Antibody side chains at the surface of UPF0235 protein DSZ28_01075

The target was UPF0235 protein DSZ28_01075 from Gammaproteobacteria: MTSLRIKVVPGASRSEIAGWLNDRLKVRVAAVPENGKANRAVEDLLSKALGISSRQVHITAGTQSPRKTVEIEGLSLLDIKNQLGANNT

The starting antibody Fv, numbered sequentially along each chain: VH: EVQLVQSGAEVKKPGDSLKISCKGSGYNQRSILVGWVRQKPGKGLEWMGIIALYISHARYSPSSLGQVSISVDKSISTAYLQWSSLKASDTAMYYCARYTIRYSRYYTTLVLDYWGQGTLVTVSS VL: QSVLTQPPSVSAAPGQKVTISCSGSNSNIGDLVISWYQQLPETAPKLLIYEYNKRPSGIPDRFSGSKSGTSATLGITGLQTGDEADYYCGTDDDKDNETVFGTGTKVTVL

Here is the predicted structure of the unmutated complex.
């Protein structure tokens, strides 16, 4: 289990991974901020960007907050950062 | 522009090992994902698995799991498909393809929009 | 087990229209997003349609896609001899993010 901190940025025309602010991944979502819909959209986006099952990605904290914690099974934080471009400018 | 260049055709015997490659260039997205697709003679497309370029962990179709190994060397942007012991039934065209992640209002999809030229593998006794 | 079923073949004269269906079980196709791939003879597949009805750059508008319930349809108008190919629908499985291809349809220009 790896904990990833994210920030969900509302009001996008499309959902996307928007980069990093320090150790927090910025994620834009177009979905409305209804707890279940926006959270599932974030989990879906992350699982696809990492090439893993959606069952391996769960929001575990901040379900009603733009600042969330995501638990990711089977990947190290370094692998997640590298795949999602943490060290790219 | 994204390009995928695969290694050349192979003629092998049953029991031989083999490692074929797919070198990518021109990537235009953060998250790089490569898939392998098999096409046996006269048959349709069959997905084999997916690997993220920066993650050494592949996911496999049920028919490919335990039969083949998918790996990457991120330093040269190359994905590999490898057999330890080929069978005659492994005779097929093998394509690598790059996923584009399509972000829409309410969902994310993976589409295979860049394909390598294919590697023909012939396994005969 | 996800299965996307297509007719094995369709044919028409040059200039005419063909349609190709792609259907599956309700549990796998419901809200899944369908793409279409063209495989010309002796070539690699090429993305033809994504998100049901969107064309990548360079795909002419005589190729179109649509969705109805648990099925998707590829339409080819103004059929040309260069359209003789195999056509596959494809999607990703929402649960496991695995790619699924249809059974394939051979288009013959008479």
């Amino acid at each position: 289990m790896t904990s990833l901190r994210i920030k969900v940025v509302p009001g996008a025309s499309r959902s996307e991974i928007a980069g990093w602010l320090n150790d927090r991944l910025k994620v834009r979502v177009a979905a409305v901020p209804e707890n279940g819909k926006a959270n599932r959209a974030v989990e879906d986006l992350l699982s696809k960007a990492l090439g893993i099952s959606s069952r391996q990605v769960h929001i575990t904290a901040g379900t009603q907050s733009p600042r969330k914690t995501v638990e990711i099974e089977g990947l190290s934080l370094l692998d997640i950062k590298n795949q999602l471009g943490a060290n790219n400018t | 522009e994204v390009q995928l260049v695969q290694s050349g055709a192979e003629v092998k015997k049953p029991g031989d090992s083999l490692k074929i490659s797919c070198k990518g260039s021109g990537y235009n997205q953060r998250s790089i994902l490569v898939g392998w697709v098999r096409q046996k003679p006269g048959k349709g497309l069959e997905w084999m698995g997916i690997i993220a370029l920066y993650i050494s962990h592949a996911r496999y179709s049920p028919s490919s799991l335990g039969q083949v190994s998918i790996s990457v060397d991120k330093s040269i942007s190359t994905a590999y498909l490898q057999w330890s012991s080929l069978k005659a039934s492994d005779t097929a065209m093998y394509y690598c393809a790059r996923y584009t992640i399509r972000y829409s209002r309410y969902y994310t999809t993976l589409v295979l929009d860049y394909w390598g030229q294919g590697t023909l593998v012939t396994v005969s006794s | 087990q996800s299965v996307l079923t297509q007719p094995p073949s369709v044919s028409a004269a040059p200039g005419q229209k063909v349609t190709i269906s792609c259907s599956g079980s309700n549990s796998n196709i419901g809200d899944l997003v369908i793409s279409w791939y063209q495989q010309l003879p002796e070539t690699a597949p090429k993305l033809l349609i994504y998100e049901y009805n969107k064309r990548p750059s360079g795909i002419p508008d005589r190729f179109s896609g649509s969705k109805s319930g648990t099925s998707a349809t590829l339409g080819i108008t103004g059929l040309q001899t260069g359209d003789e190919a195999d056509y596959y629908c494809g999607t990703d499985d929402d649960k496991d993010n695995e790619t699924v291809f249809g059974t394939g349809t051979k288009v013959t220009v008479l």

All structures, and all judgments of whether binding rose, fell or held, were computed rather than measured.

The first design changed VH leucine 53 to isoleucine, and the predicted effect was that binding became neither stronger nor weaker. Both isomers only grazed the target's Gln83 from CDR-H2, so moving the branch point probably mattered little. VH Ser31 gained a hydrogen bond to the Gln83 backbone, but the starting antibody remained the reference.

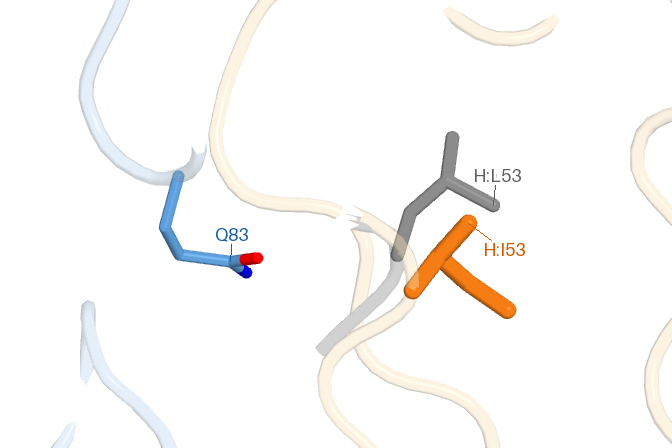
VH leucine 53 to isoleucine beside target Gln83, with the old side chain gray, the new one orange and target residues blue. These views use one predicted model apiece and draw its polar contacts as dashes; a bond that most other predictions lack is treated as absent in the text.

The next design combined VH leucine 53 to tyrosine, tyrosine 103 to phenylalanine and leucine 110 to serine. Predicted binding held, and the reference stayed. Tyr53 remained marginal. In CDR-H3, Phe103 kept the tyrosine's contacts with target Ser15, Glu16 and Leu45 and added Arg14, while Ser110 largely withdrew from target Lys48. VL Asp92 still touched that lysine but lost its salt bridge. Gains and losses may have cancelled.

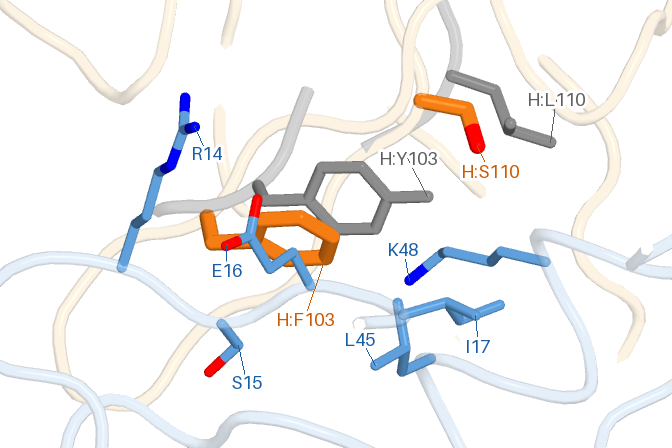
VH tyrosine 103 to phenylalanine and leucine 110 to serine, with target Arg14, Ser15, Glu16, Leu45 and Lys48.

Carrying VH serine 31 to histidine, the binder was predicted to match the reference, and the substitution was not kept. This CDR-H1 position exchanged contact with target Ala49 for a backbone-to-backbone hydrogen bond with target Gln83, a bond that requires no particular side chain.

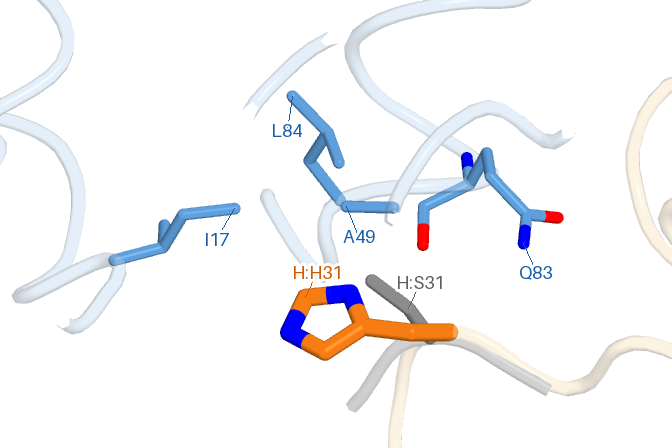
VH serine 31 to histidine, with target Ala49 and Gln83.

In modelled binding, the VH alanine 52 to glycine variant was unchanged and was set aside. Removing the methyl group loosened this CDR-H2 contact with target Gln83, and VH Ile55 lost touch with target Asp79. New hydrogen bonds to Gln83 from VH Ser31 and the VH Leu53 backbone may have compensated.

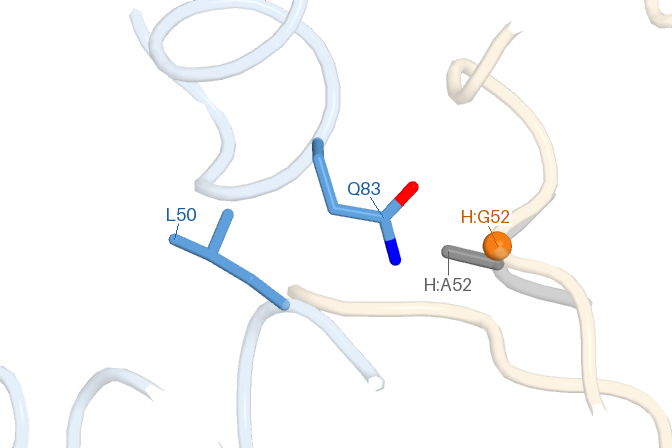
VH alanine 52 to glycine, with target Leu50 and Gln83.

When VH isoleucine 55 to asparagine was assessed, the variant was predicted to bind less strongly than the reference and was dropped. The isoleucine, in CDR-H2, had rested against target Leu75, Asp79 and Gln83. Asparagine kept Leu75 and Asp79 and hydrogen-bonded to the target's Leu50 backbone, while VH His57 reached Leu75. However, both VH residue 55 and VH Ala52 lost their packing against Gln83, which may have outweighed those gains.

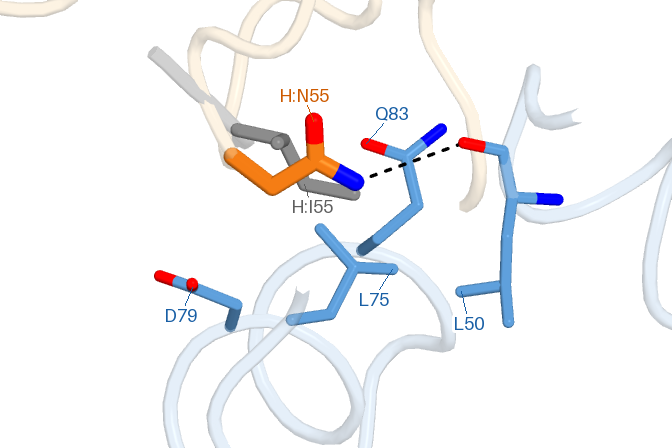
VH isoleucine 55 to asparagine, with target Leu50, Leu75, Asp79 and Gln83.

The effect of VH tyrosine 54 to aspartate was predicted to be much weaker binding, so the reference stood. The tyrosine had lain against the target's helical Asn82 and Gln83, with its backbone hydrogen-bonded to Gln83. The variant could not be placed reliably on the target. A short, charged carboxylate, costly to strip of water, was probably a poor replacement for the broad aromatic face.

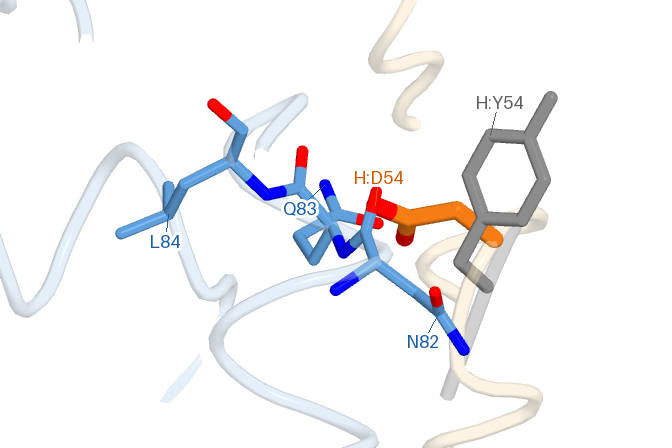
VH tyrosine 54 to aspartate, overlaid on the reference pose, with target Asn82, Gln83 and Leu84.

With VH arginine 30 to lysine, VH isoleucine 101 to aspartate and VL aspartate 96 to lysine, predicted binding worsened sharply, and the design was discarded. Arg30 had hydrogen-bonded to the target's Gly85 backbone, Ile101 had covered target Ala49, and Asp96 had hydrogen-bonded to target Ser53 and formed a salt bridge with target Arg55. No dependable complex emerged. Placing charge against alanine and lysine against arginine were plausible liabilities, but neither was tested alone.

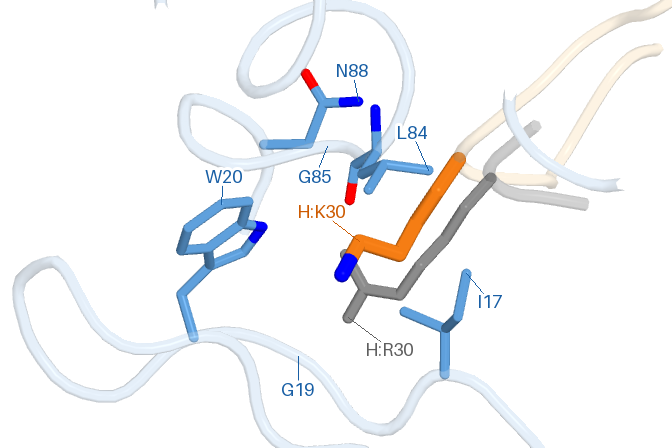
VH arginine 30 to lysine, overlaid on the reference pose, with target Leu84, Gly85 and Asn88.

Carrying VH leucine 33 to asparagine, tyrosine 54 to aspartate and threonine 108 to valine, the binder was predicted to be severely impaired and was not retained. Its placement was uncertain. Leu33 had skimmed the target around Gly51, and Thr108 had sat against target Leu45 and Lys48. Since Asp54 alone had caused a similar decline, little could be inferred about the other substitutions.

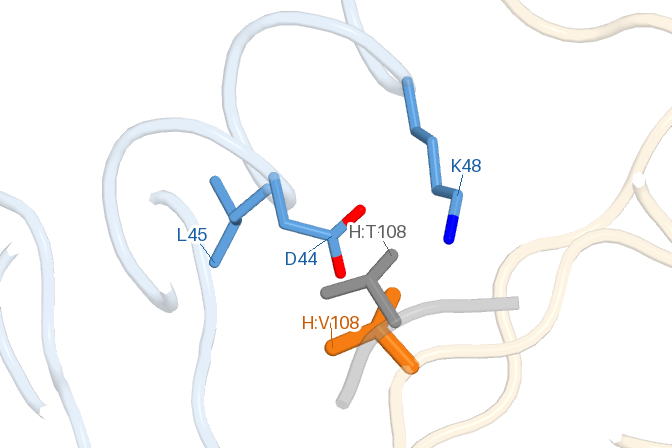
VH threonine 108 to valine, overlaid on the reference pose, with target Asp44, Leu45 and Lys48.

In computed binding, the VH threonine 108 to isoleucine variant was improved, and it became the reference. This CDR-H3 residue gave up backbone hydrogen bonds to target Asp44 and Lys48, kept its packing against Leu45 and Lys48, and extended to Ser15. A larger hydrocarbon side chain probably suited the leucine and the aliphatic stem of the lysine on this helix. Elsewhere, VL Asn97 gained a hydrogen bond to Lys48, and VH Arg59 one to the target's Gly51 backbone.

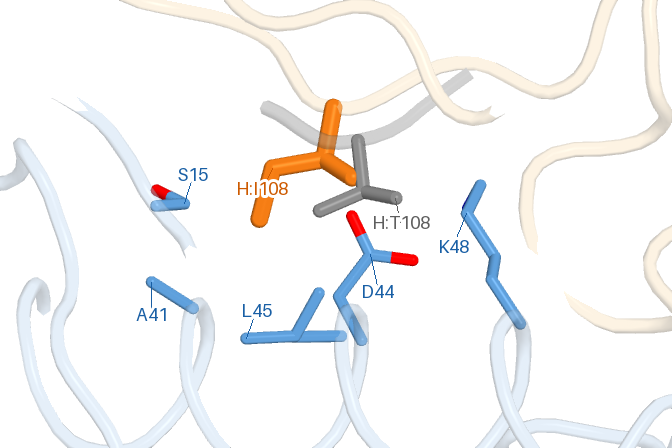
VH threonine 108 to isoleucine, with target Ser15, Asp44, Leu45 and Lys48.

Assessed next, the VH isoleucine 55 to serine variant was predicted to bind more strongly than the reference and replaced it. Serine retained only the packing against target Asp79, while VH His57 took over contact with target Leu75. Asparagine had also brought His57 there, so that alone was no explanation. The smaller serine may have fitted beside the acid without disturbing VH Ala52, though the contacts left the cause unsettled.

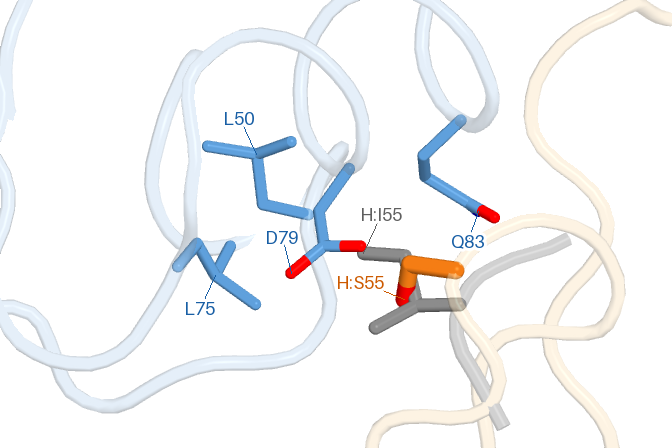
VH isoleucine 55 to serine, with target Leu75, Asp79 and Gln83.

The expected effect of VL isoleucine 29 to threonine was to leave binding as it was. Neither side chain made lasting contact with the target from this CDR-L1 position, and the reference kept isoleucine.

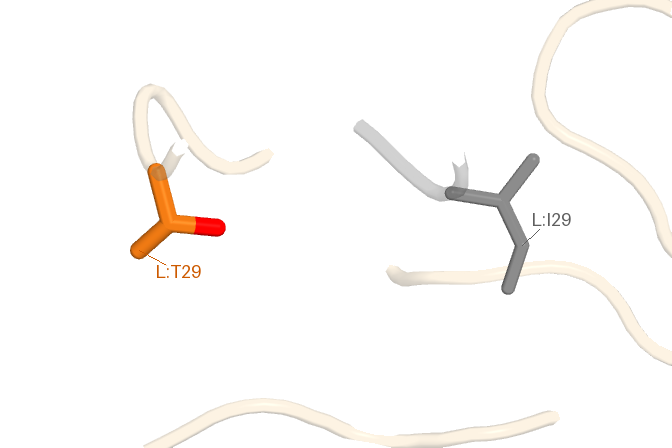
VL isoleucine 29 to threonine, with the earlier binder overlaid on the new pose and no target residue near enough to draw.

With VH arginine 30 to serine, serine 55 to arginine and arginine 59 to glutamate, expected binding worsened greatly, and the reference stayed. The original residues had touched target Gly85 and Asn88, Asp79, and Ile52, respectively. The variant had no trustworthy binding orientation. Arginine might have been too bulky at VH position 55 despite the nearby acid, but the substitutions' effects could not be separated.

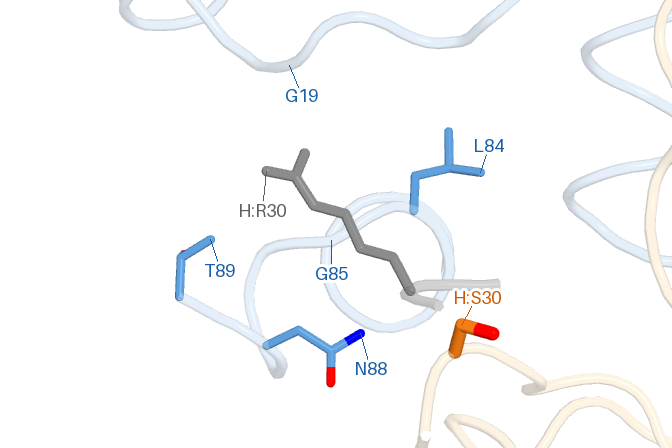
VH arginine 30 to serine, overlaid on the reference pose, with target Leu84, Gly85 and Asn88.

Carrying VH histidine 57 to serine, the binder was impaired in predicted binding, so histidine was retained. Its ring had leaned from CDR-H2 against the target's loop residue Leu75, whereas serine only brushed Leu75 and Ile52. With VH position 55 already shortened, the leucine was probably left poorly covered. A new backbone hydrogen bond from VH Ile108 to target Lys48 did not make up the difference.

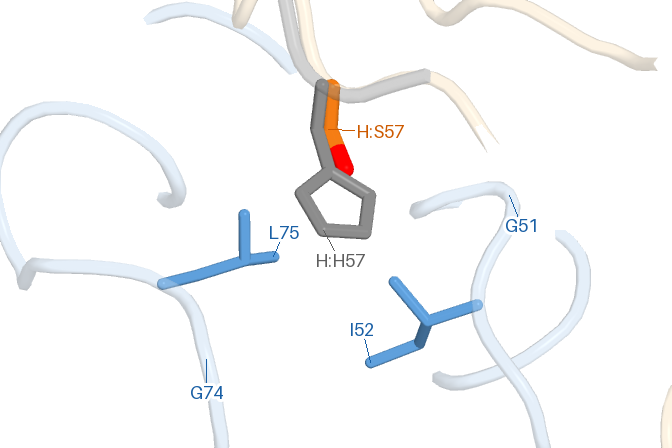
VH histidine 57 to serine, with target Ile52 and Leu75.

In modelled binding, the VH threonine 109 to tyrosine variant was unchanged and was not adopted. Even the large ring made only glancing contact with target Lys48, as threonine had. Nearby in CDR-H3, Tyr103 traded target Leu45 for Arg14 and Ile108 reached target Ala41, without evident benefit.

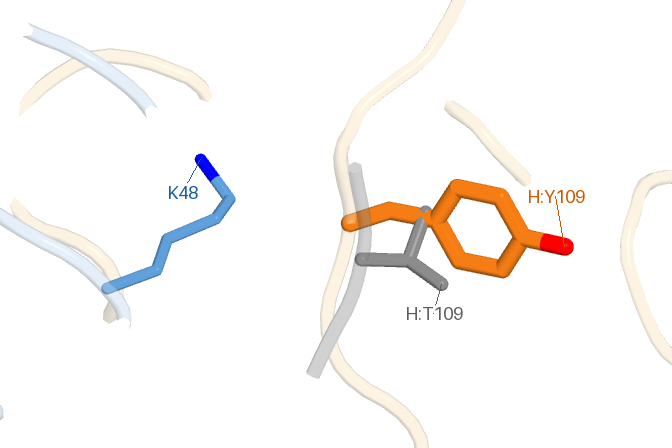
VH threonine 109 to tyrosine beside target Lys48.

On assessment of VH glutamine 29 to leucine, the variant was predicted to bind as strongly as the reference, which stayed in place. Although it lay in CDR-H1, the position made no persistent target contact with either side chain.

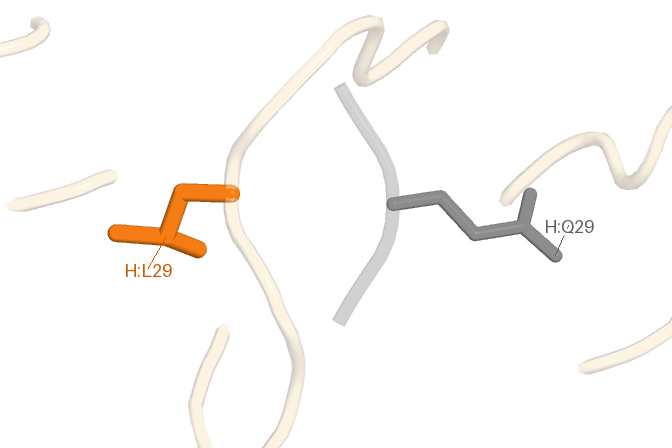
VH glutamine 29 to leucine, with the earlier binder overlaid on the new pose and no target residue near enough to draw.

The effect of VH leucine 33 to tyrosine was predicted to be far weaker binding, and leucine was kept. In the reference, this CDR-H1 residue fitted against target Gly51, just beyond the helix bearing Lys48. No reliable complex was obtained with tyrosine. Glycine allows a close approach to the backbone, and the longer, rigid ring probably lacked room there.

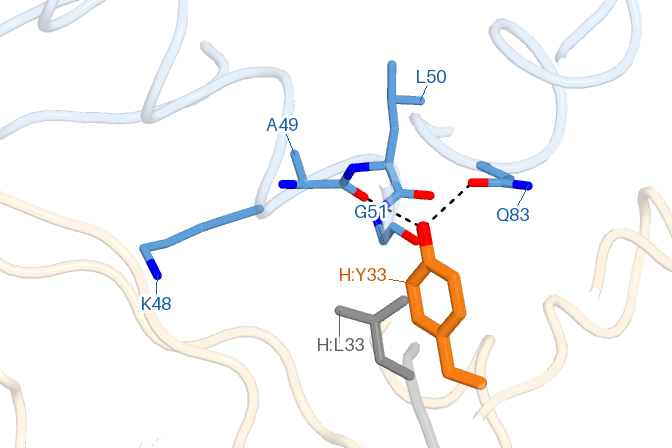
VH leucine 33 to tyrosine, overlaid on the reference pose, with target Ala49, Leu50, Gly51 and Gln83.

With VH arginine 30 to isoleucine, VH leucine 53 to isoleucine and VL aspartate 92 to leucine, predicted binding improved, giving a new reference. Ile30 kept contact with target Gly85 and exchanged Asn88 for the hydrophobic Leu84. In CDR-L3, Leu92 replaced a salt bridge to target Lys48 with packing against it. Ile53 stayed peripheral, as when it had been neutral alone. VH Ser31 gained a backbone hydrogen bond with target Gln83, and VH Tyr103 left target Leu45 and hydrogen-bonded to Arg14. Added nonpolar contact plausibly helped, but no single substitution could be credited.

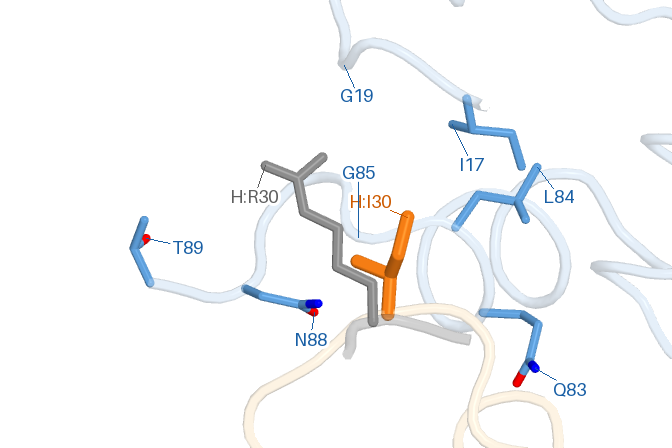
VH arginine 30 to isoleucine, with target Leu84, Gly85 and Asn88.

In computed binding, the variant with VH isoleucine 32 to tryptophan, VH tyrosine 54 to phenylalanine and VL aspartate 96 to asparagine was impaired, and it was dropped. Trp32 lost the backbone hydrogen bond to target Gln83, while Phe54 preserved the tyrosine's contacts. Asn96 kept the hydrogen bond to target Ser53 but, lacking charge, lost the salt bridge to Arg55. Either loss could have been responsible.

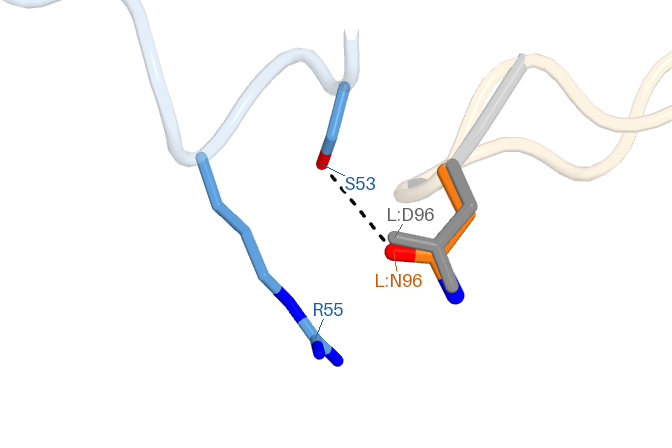
VL aspartate 96 to asparagine, with target Ser53 and Arg55.

The best design overall therefore carried VH Ile30, Ile53, Ser55 and Ile108 with VL Leu92. It had a confidently modelled interface and was predicted to bind far better than the starting antibody.

Its sequence was: VH: EVQLVQSGAEVKKPGDSLKISCKGSGYNQISILVGWVRQKPGKGLEWMGIIAIYSSHARYSPSSLGQVSISVDKSISTAYLQWSSLKASDTAMYYCARYTIRYSRYYITLVLDYWGQGTLVTVSS VL: QSVLTQPPSVSAAPGQKVTISCSGSNSNIGDLVISWYQQLPETAPKLLIYEYNKRPSGIPDRFSGSKSGTSATLGITGLQTGDEADYYCGTLDDKDNETVFGTGTKVTVL

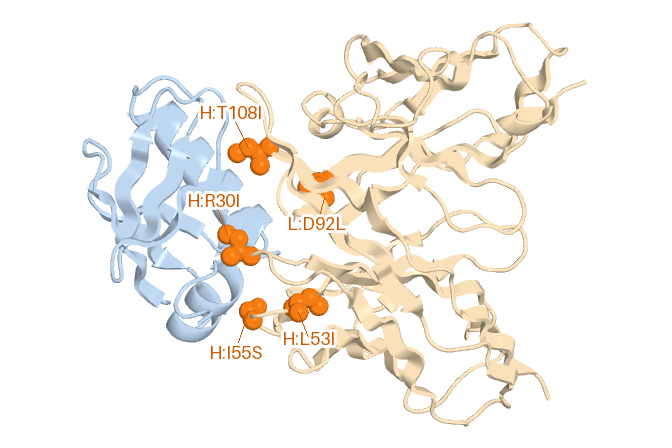
The final complex, with the target pale blue, the binder pale orange and side chains differing from the start as orange spheres.

The predictions favored nonpolar cover for the target's Leu45 and Lys48 helix, most clearly from VH Ile108, alongside VH Ile101, VH Leu110 and VL Leu92. Around target Gln83, they favored an aromatic residue at VH 54 and backbone hydrogen bonds from CDR-H1 and CDR-H2. A small serine at VH 55 suited target Asp79, with the VH His57 ring covering Leu75, and VH Leu33 fitted against target Gly51. With less isolated evidence, they favored hydrophobic VH Ile30 beside target Leu84 and an acid at VL 96 opposite target Arg55, with VL Lys95 and Asn97 supplying nearby hydrogen bonds.

The predictions argued against aspartate at VH 54, tyrosine at VH 33, asparagine at VH 55 and shortening VH 57 to serine. Designs that reversed a charge at VL 96 or VH 59 also fared badly, although always in combination with other substitutions. Changes at the peripheral VH 29, 53 and 109 and VL 29 offered no predicted gain on their own.